# Side-chain edits in a minibinder against KdsC

The target is 3-deoxy-D-manno-octulosonate 8-phosphate phosphatase KdsC, from Gammaproteobacteria.

Target sequence: MINKIRDIKLIGFDVDGVFTDGKIYISEEGKESKVFHTQDGQGIRQLIDHGIKILVISGRDSTATKKRMQELGITDFFLGCREKKPIFQKKVSEYNFTLSDCAFVGDDMSDKDILEIVGFPIAVSNARESIKKICAYTTKNSGGNGAIREITDLIINQK

Starting binder sequence: GSSSGSLSLEEIEARAKKQYNDKIEELKKEGFDPEKKDLSELSEEQKRRYQRIMIIYEFLKESLQ

Predicted complex (target, then binder):
């Protein structure tokens, strides 16, 4: 009945506003840049080391994001997605997990339908108020500023 | 204050405790006290909210004596 943090087997993440602060730097030549936080990267590596599956889903198709996911060793990432929930549910099913085995970290309305169904829904501090209200935990650190490391510390420390 | 760059486990626990207490009070204002654990009175939506609250409670229970 009661979900336990130590039983989480998969954590899903949005990118913009979660891995990043939500800003996108666009040059006059149309190149996009993003800023990622190094402590978040260490937190991701700790998840991998503990055998926790990572799923990244973004509505934006960004080369910077792709390079960051590859650098961190994240293999399950999906960019340019119009709807996130079908992809999330498909991957959860492929692993033979239930939704109660899953956490998801989001910040905005595009994450709402996943956050409503997972066992451990998490909002970053910069999330919209309506998103925070449906989540079990809201971080102190904002997206791109250590929010992911705060979450991974919370989850890993349960071991 | 001065930035330390990261949250300690103690700070995360304190934050989780405040959020747990706030959510419990919100449920009580809606007409039920989930700390009594009478689950037969809860709707499915209220059970889901209760489960989300209890995941944080279980974390706090293991960290506190």
């Amino acid at each position: 009945m009661i979900n336990k943090i130590r039983d989480i087997k998969l954590i899903g993440f949005d990118v913009d506003g979660v891995f990043t602060d939500g800003k996108i730097y666009i040059s006059e030549e149309g190149k996009e840049s993003k800023v990622f936080h190094t402590q978040d990267g260490q937190g991701i590596r700790q998840l991998i080391d503990h055998g926790i599956k990572i799923l990244v889903i973004s509505g934006r198709d960004s080369t910077a994001t792709k390079k960051r996911m590859q650098e961190l060793g994240i293999t399950d990432f999906f960019l340019g997605c119009r709807e996130k929930k079908p992809i999330f549910q498909k991957k959860v099913s492929e692993y033979n997990f239930t939704l109660s085995d899953c956490a998801f970290v989001g910040d905005d309305m595009s994450d709402k339908d996943i956050l409503e169904i997972v066992g451990f829904p998490i909002a970053v501090s910069n999330a919209r108020e309506s998103i925070k209200k449906i989540c079990a935990y809201t971080t102190k650190n904002s997206g791109g500023n250590g929010a992911i490391r705060e979450i991974t510390d919370l989850i890993i420390n349960q071991k | 204050g001065s930035s330390s760059g990261s949250l300690s486990l103690e700070e995360i626990e304190a934050r989780a405790k405040k959020q747990y207490n706030d959510k419990i009070e919100e449920l009580k204002k809606e007409g039920f006290d989930p700390e009594k654990k009478d689950l037969s009175e809860l709707s499915e939506e209220q059970k889901r909210r209760y489960q989300r609250i209890m995941i944080i409670y279980e974390f706090l229970k293991e960290s506190l004596q």

All structures and binding outcomes here are computed predictions, with no measured affinities behind them.

## Round 1: Arg15Lys

Editing the starting binder, the first template, with Arg15Lys makes predicted binding much weaker. From helix 1, Arg15 lies against target Tyr137, Thr139 and Lys140 and hydrogen-bonds to the backbone of Thr138 and Thr139. The variant cannot be placed reliably. Lysine keeps the charge, which suggests that hydrogen-bond geometry matters more here.

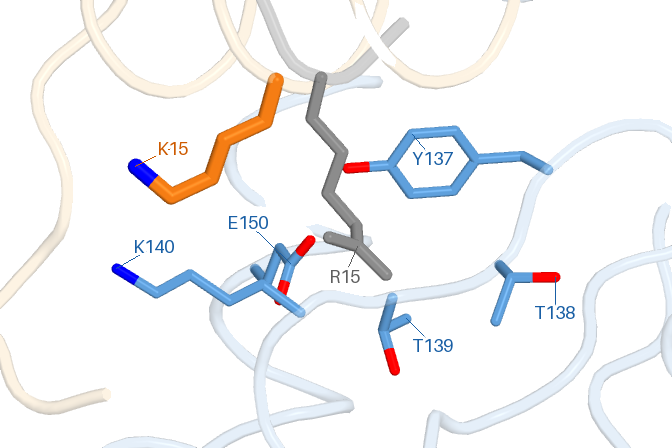
Arg15Lys beside target Tyr137 to Lys140 and Glu150, with the old side chain gray, the new one orange and target residues blue. These views use one predicted model apiece and draw its polar contacts as dashes; some don't hold up in repeat predictions, and the text doesn't count them.

## Round 2: Lys23Glu

Lys23Glu brings a large predicted loss and leaves the binding mode uncertain. Lys23, further along helix 1, hydrogen-bonds to the backbone of target Cys135 and touches Ala136. A carboxylate cannot donate to a backbone carbonyl, a plausible reason for the loss.

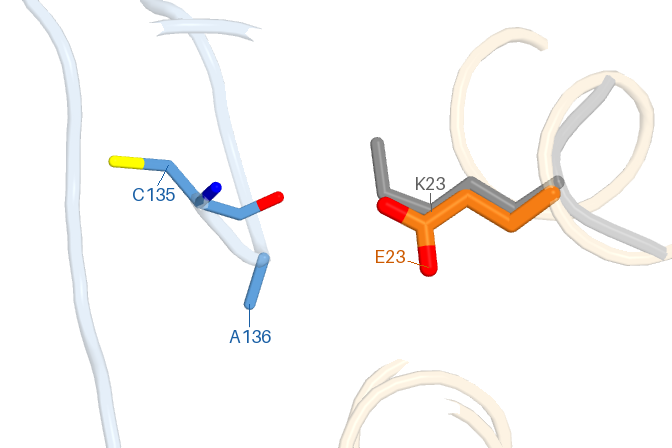
Lys23Glu, overlaid on the earlier pose, with target Cys135 and Ala136.

## Round 3: Gln19Leu and Met54Gln

With Gln19Leu and Met54Gln together, the design is expected to be a much weaker binder. Gln19 in helix 1 rests on target Tyr137 and Thr138 and bonds to the Thr138 backbone, while Met54 in helix 2 meets target Ile2. One edit removes a polar group and the other makes a nonpolar contact polar. No dependable complex emerges, and either could be responsible.

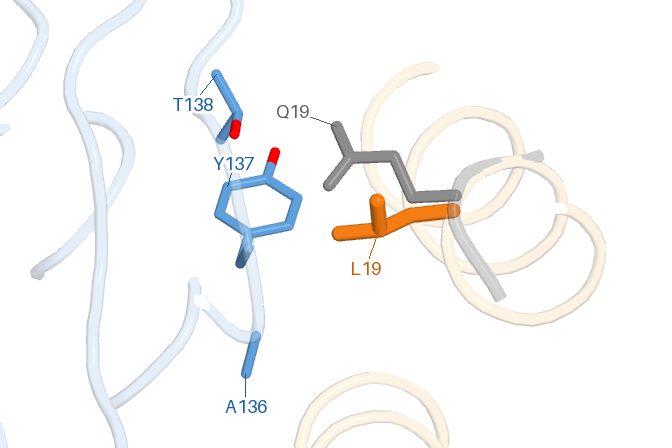
Gln19Leu, overlaid on the earlier pose, with target Ala136, Tyr137 and Thr138.

## Round 4: Ile12Leu

Ile12Leu leaves predicted binding essentially unchanged. Ile12 in helix 1 sits against target Glu150 and Leu154, and leucine keeps both contacts while adding Asp153. Either aliphatic shape seems to serve, and the template retains isoleucine.

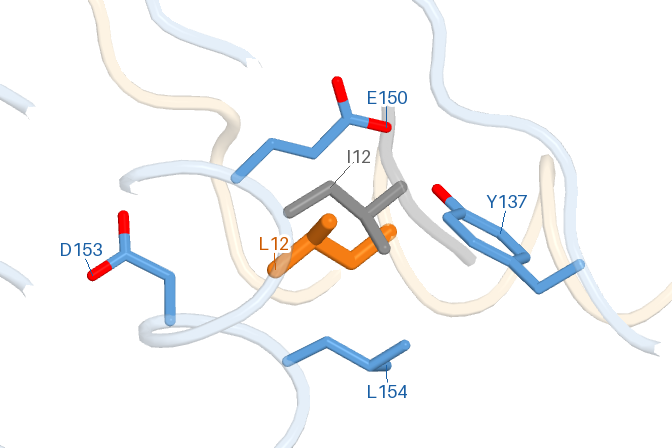
Ile12Leu with target Tyr137, Glu150, Asp153 and Leu154.

## Round 5: Ile12Lys

Predicted binding is far weaker with Ile12Lys, and the binder's placement becomes doubtful. Although target Glu150 and Asp153 might seem to invite a positive charge, the tolerance of leucine suggests that this position mainly supplies nonpolar cover for Leu154.

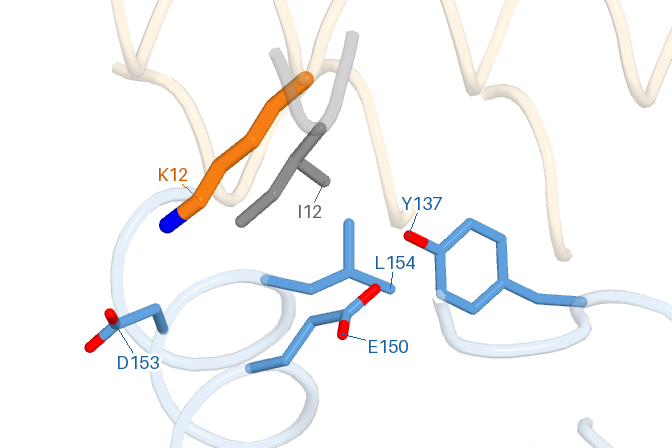
Ile12Lys, overlaid on the earlier pose, with target Glu150, Asp153 and Leu154.

## Round 6: Leu9Glu

Leu9Glu gives a predicted loss. Leu9, early in helix 1, leans on target Asn157, whereas the variant has no trustworthy arrangement. Replacing a hydrophobic contact with a charge may be the cost, although the contacts cannot confirm this.

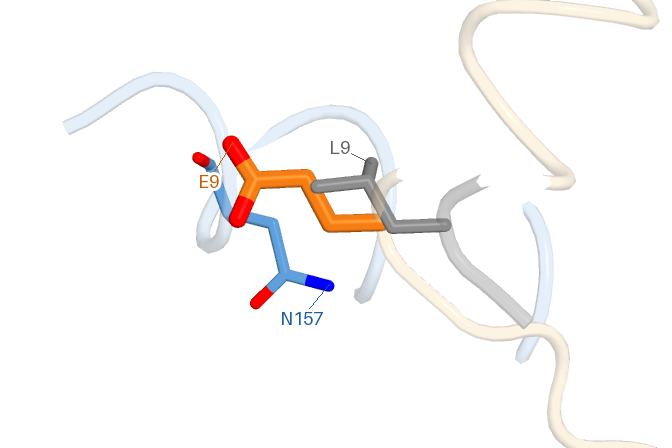
Leu9Glu with target Asn157.

## Round 7: Gln19Val

Gln19Val is expected to be a much weaker binder, and its position on the target is unresolved. Valine cannot reproduce glutamine's side-chain hydrogen bond to the target Thr138 backbone, and its β-branching is unfavorable in a helix. Both may contribute.

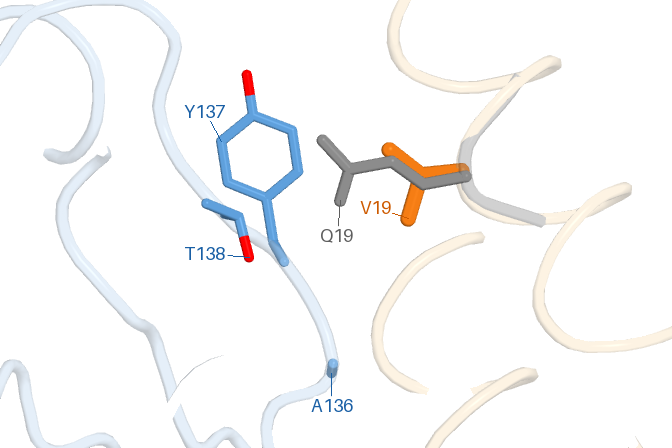
Gln19Val, overlaid on the earlier pose, with target Ala136, Tyr137 and Thr138.

## Round 8: Ser63Asn

Ser63Asn produces a predicted gain. Ser63, near the end of helix 2, has no persistent partner, and asparagine only grazes target Gln158. Elsewhere, binder Arg52 trades its nonpolar contact with target Glu116 for one with Ala136. These small shifts do not clearly explain the gain. The variant becomes the template.

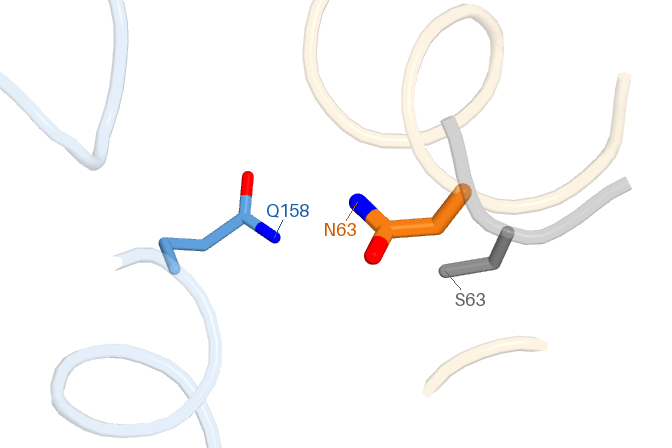
Ser63Asn with target Gln158.

## Round 9: Gln19Lys

On the new template, Gln19Lys makes predicted binding much weaker. Glutamine's bond to the target Thr138 backbone gives way to an undetermined binding mode. Lysine can donate hydrogen bonds, so polarity alone appears insufficient, and length or charge may also matter.

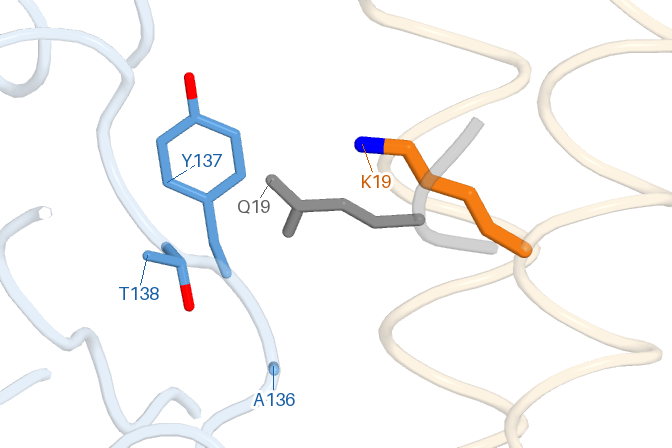
Gln19Lys with target Ala136, Tyr137 and Thr138.

## Round 10: Gln19Lys and Ile55Asp

Pairing Gln19Lys with Ile55Asp also gives a large predicted loss, with no reliable complex. Ile55 in helix 2 nestles against target Asn3, Lys4, Ile5 and Phe120, where a carboxylate would probably be poorly accommodated. However, Gln19Lys is already damaging alone, so the aspartate's effect is unknown.

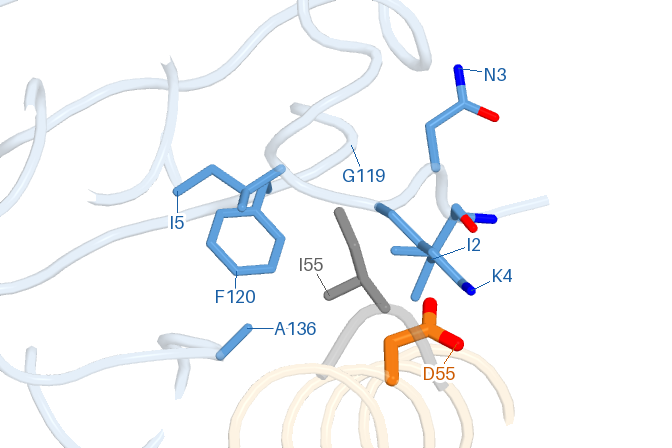
Ile55Asp with target Asn3, Lys4, Ile5 and Phe120.

## Round 11: Gln19Asp

Predicted binding falls sharply with Gln19Asp, and the variant cannot be positioned with confidence. Aspartate is shorter than glutamine and lacks its donor group. In this template it apparently cannot take over the contacts with target Tyr137 and Thr138.

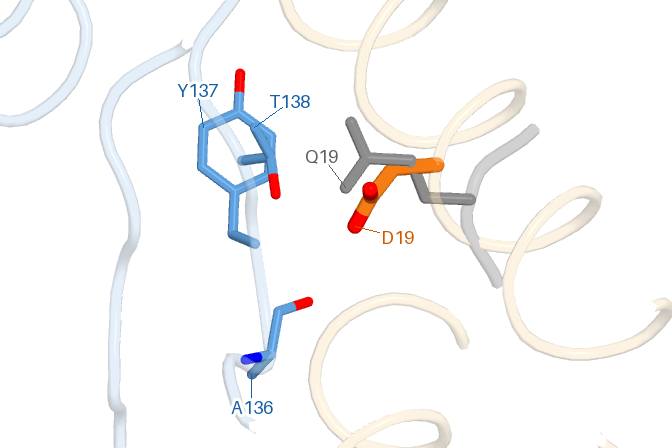
Gln19Asp with target Ala136, Tyr137 and Thr138.

## Round 12: Arg15Asn

With Arg15Asn, predicted binding is stronger. Asparagine gives up arginine's contacts with target Thr139 and Lys140, but keeps the Thr138 backbone bond and now hydrogen-bonds to Tyr137 as well as resting against it. Binder Leu7 gains contact with target Asn141, and binder Ile56 with Tyr137. Given the loss with lysine, well-placed hydrogen bonds seem to count for more than charge. Asn15 joins the template.

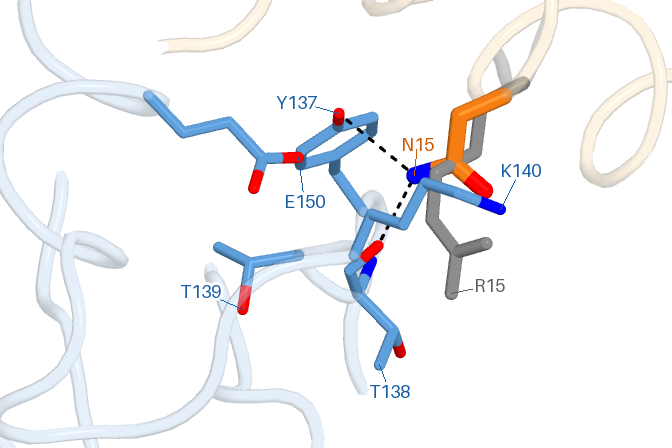
Arg15Asn with target Tyr137 to Lys140 and Glu150.

## Round 13: Gln19Asp and Glu41Lys

The combination of Gln19Asp and Glu41Lys is expected to be a stronger binder. Asp19 preserves glutamine's contact and backbone hydrogen bond with target Thr138, while binder loop position 41 has no lasting target contact before or after. Binder Asn15 now reaches target Lys140, and binder Lys23 bonds to Thr138. Less favorably, binder Arg49 approaches the similarly charged target Lys133, and binder Ile55 loses target Lys4.

Both edits enter the template. The contrast with round 11 could reflect Asn15, one helical turn from Asp19, or Lys41, or both, so neither edit can claim the gain alone.

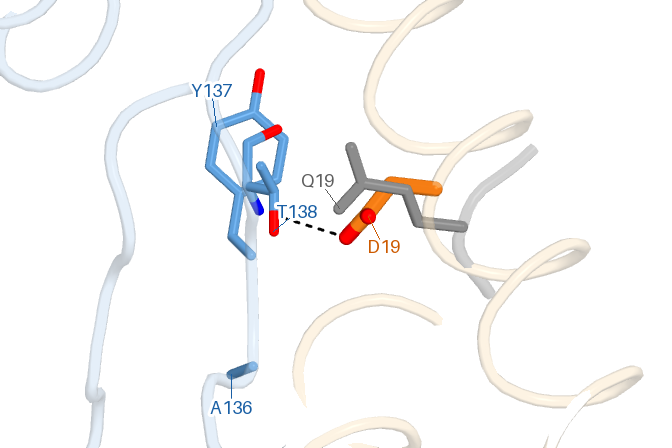
Gln19Asp with target Ala136, Tyr137 and Thr138.

## Round 14: Ser6Asn

Ser6Asn makes no appreciable difference to predicted binding. Ser6, in the binder's N-terminal loop, brushes target Gln39 and Arg149, and asparagine holds neither consistently. These contacts appear dispensable, and serine stays.

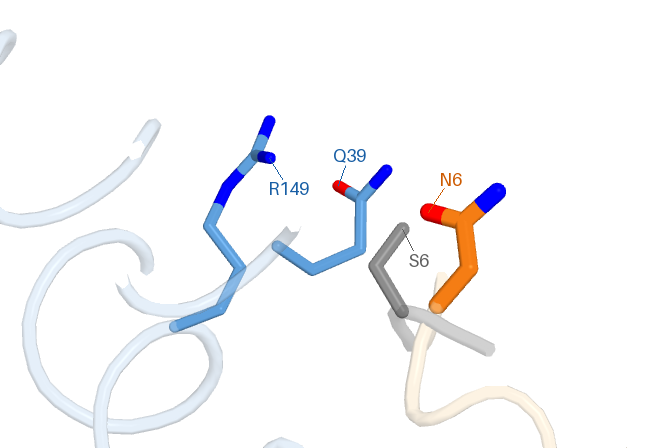
Ser6Asn with target Gln39 and Arg149.

## Round 15: Arg52His

Predicted binding is about the same after Arg52His. From helix 2, Arg52 hydrogen-bonds to the backbone of target Leu115, Glu116 and Ile134. Histidine loses these bonds, keeps contact with Pro121 and Ala136, and adds Met1, while binder Asn15 gains a bond to target Glu150. The new interactions may offset the old. The template keeps arginine.

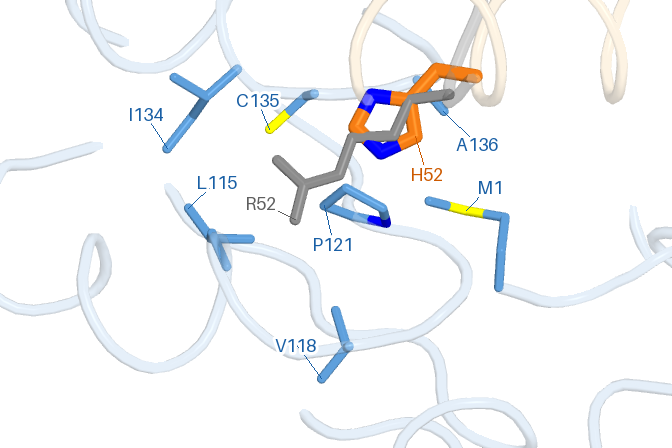
Arg52His with target Met1, Leu115, Pro121, Ile134 and Ala136.

## Round 16: Lys23His

Lys23His results in a large predicted loss. Histidine replaces lysine's bond to target Thr138 with bonds to the Cys135 and Ala136 backbone. Binder Asn15 and Ile56 add contacts with target Tyr137 and Ala136, respectively, and binder Arg49 leaves target Lys133. These changes do not obviously account for the loss, but together with the glutamate result they suggest a need for lysine's reach or positive charge.

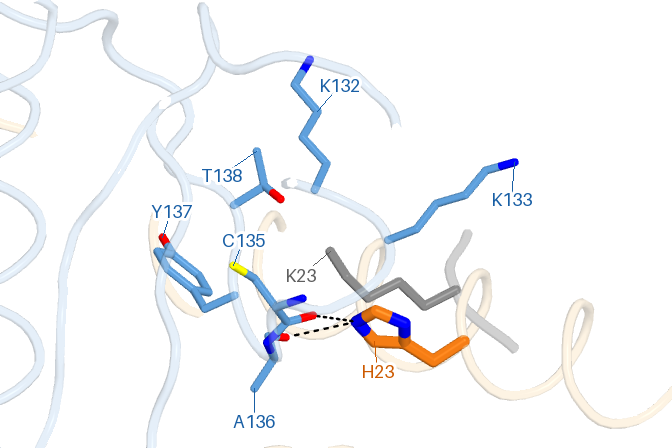
Lys23His with target Cys135, Ala136 and Thr138.

## Round 17: Leu7Val and Leu9Val

With Leu7Val and Leu9Val, predicted binding is weaker. Leu7 in the N-terminal loop covers target Lys140, Asn141 and Glu150, whereas valine only skims Asn141 and Asp153. Position 9 exchanges a faint contact with target Asp153 for one with Asn157, and binder Ile12 shifts from target Glu150 to Asp153. Reduced packing by the shorter side chains is a likely cause, though the edits are not separated.

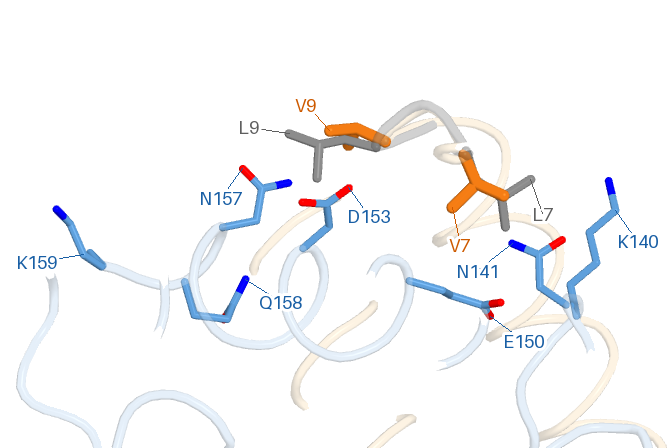
Leu7Val and Leu9Val with target Lys140, Asn141, Glu150, Asp153 and Asn157.

## Round 18: Asp19Phe and Ile56Leu

The design carrying Asp19Phe and Ile56Leu is expected to be a far weaker binder, and no credible complex is obtained. Phenylalanine cannot make aspartate's bond to the target Thr138 backbone, and leucine reshapes the helix 2 side chain that fits against target Phe120 and Tyr137. Either could cause the loss.

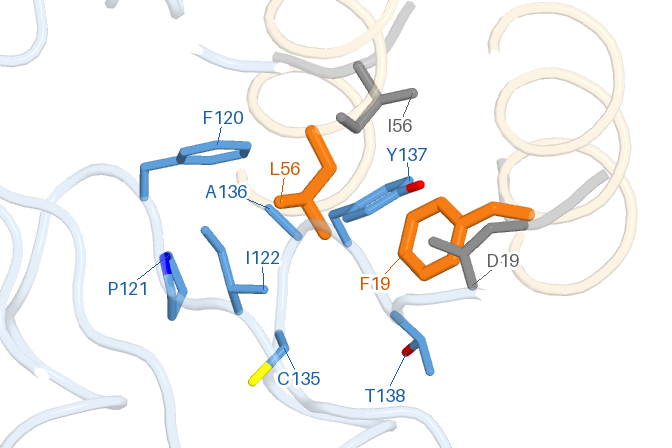
Asp19Phe and Ile56Leu, overlaid on the earlier pose, with target Phe120, Tyr137 and Thr138.

## The final design and what the target favors

The best design is the template from round 13, carrying Arg15Asn, Gln19Asp, Glu41Lys and Ser63Asn. Its interface is confidently modelled, and its predicted binding is much stronger than that of the starting binder.

Final binder sequence: GSSSGSLSLEEIEANAKKDYNDKIEELKKEGFDPEKKDLSKLSEEQKRRYQRIMIIYEFLKENLQ

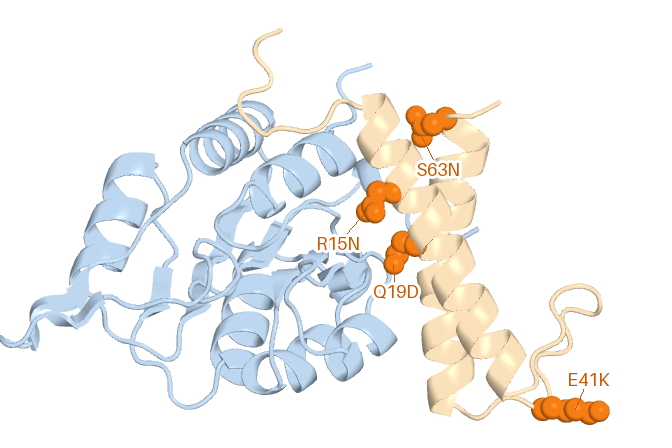
The final complex, with the target pale blue, the binder pale orange and side chains that differ from the start as orange spheres.

The predictions favor precise hydrogen bonding from helix 1 to target Tyr137 and Thr138. Binder position 15 does best with asparagine and position 23 with lysine. Position 19 suits glutamine, or aspartate when Asn15 and Lys41 accompany it.

Nonpolar contacts surround this polar center. The predictions favor isoleucine or leucine at binder position 12, against target Leu154, and retaining the leucines at 7 and 9. In helix 2, Ile55, Ile56 and Phe59 cover target Ile5, Phe120, Tyr137 and Leu154, although none is tested alone. Binder position 52 accepts arginine or histidine, and Asn63 is favored for unclear reasons. Modelled salt bridges join binder Glu30 to target Lys133 and binder Glu62 to target Lys4 and Arg6, but their contribution is untested.

The predictions argue against lysine at binder positions 12, 15 or 19, nonpolar residues at 19, glutamate at 9, and glutamate or histidine at 23.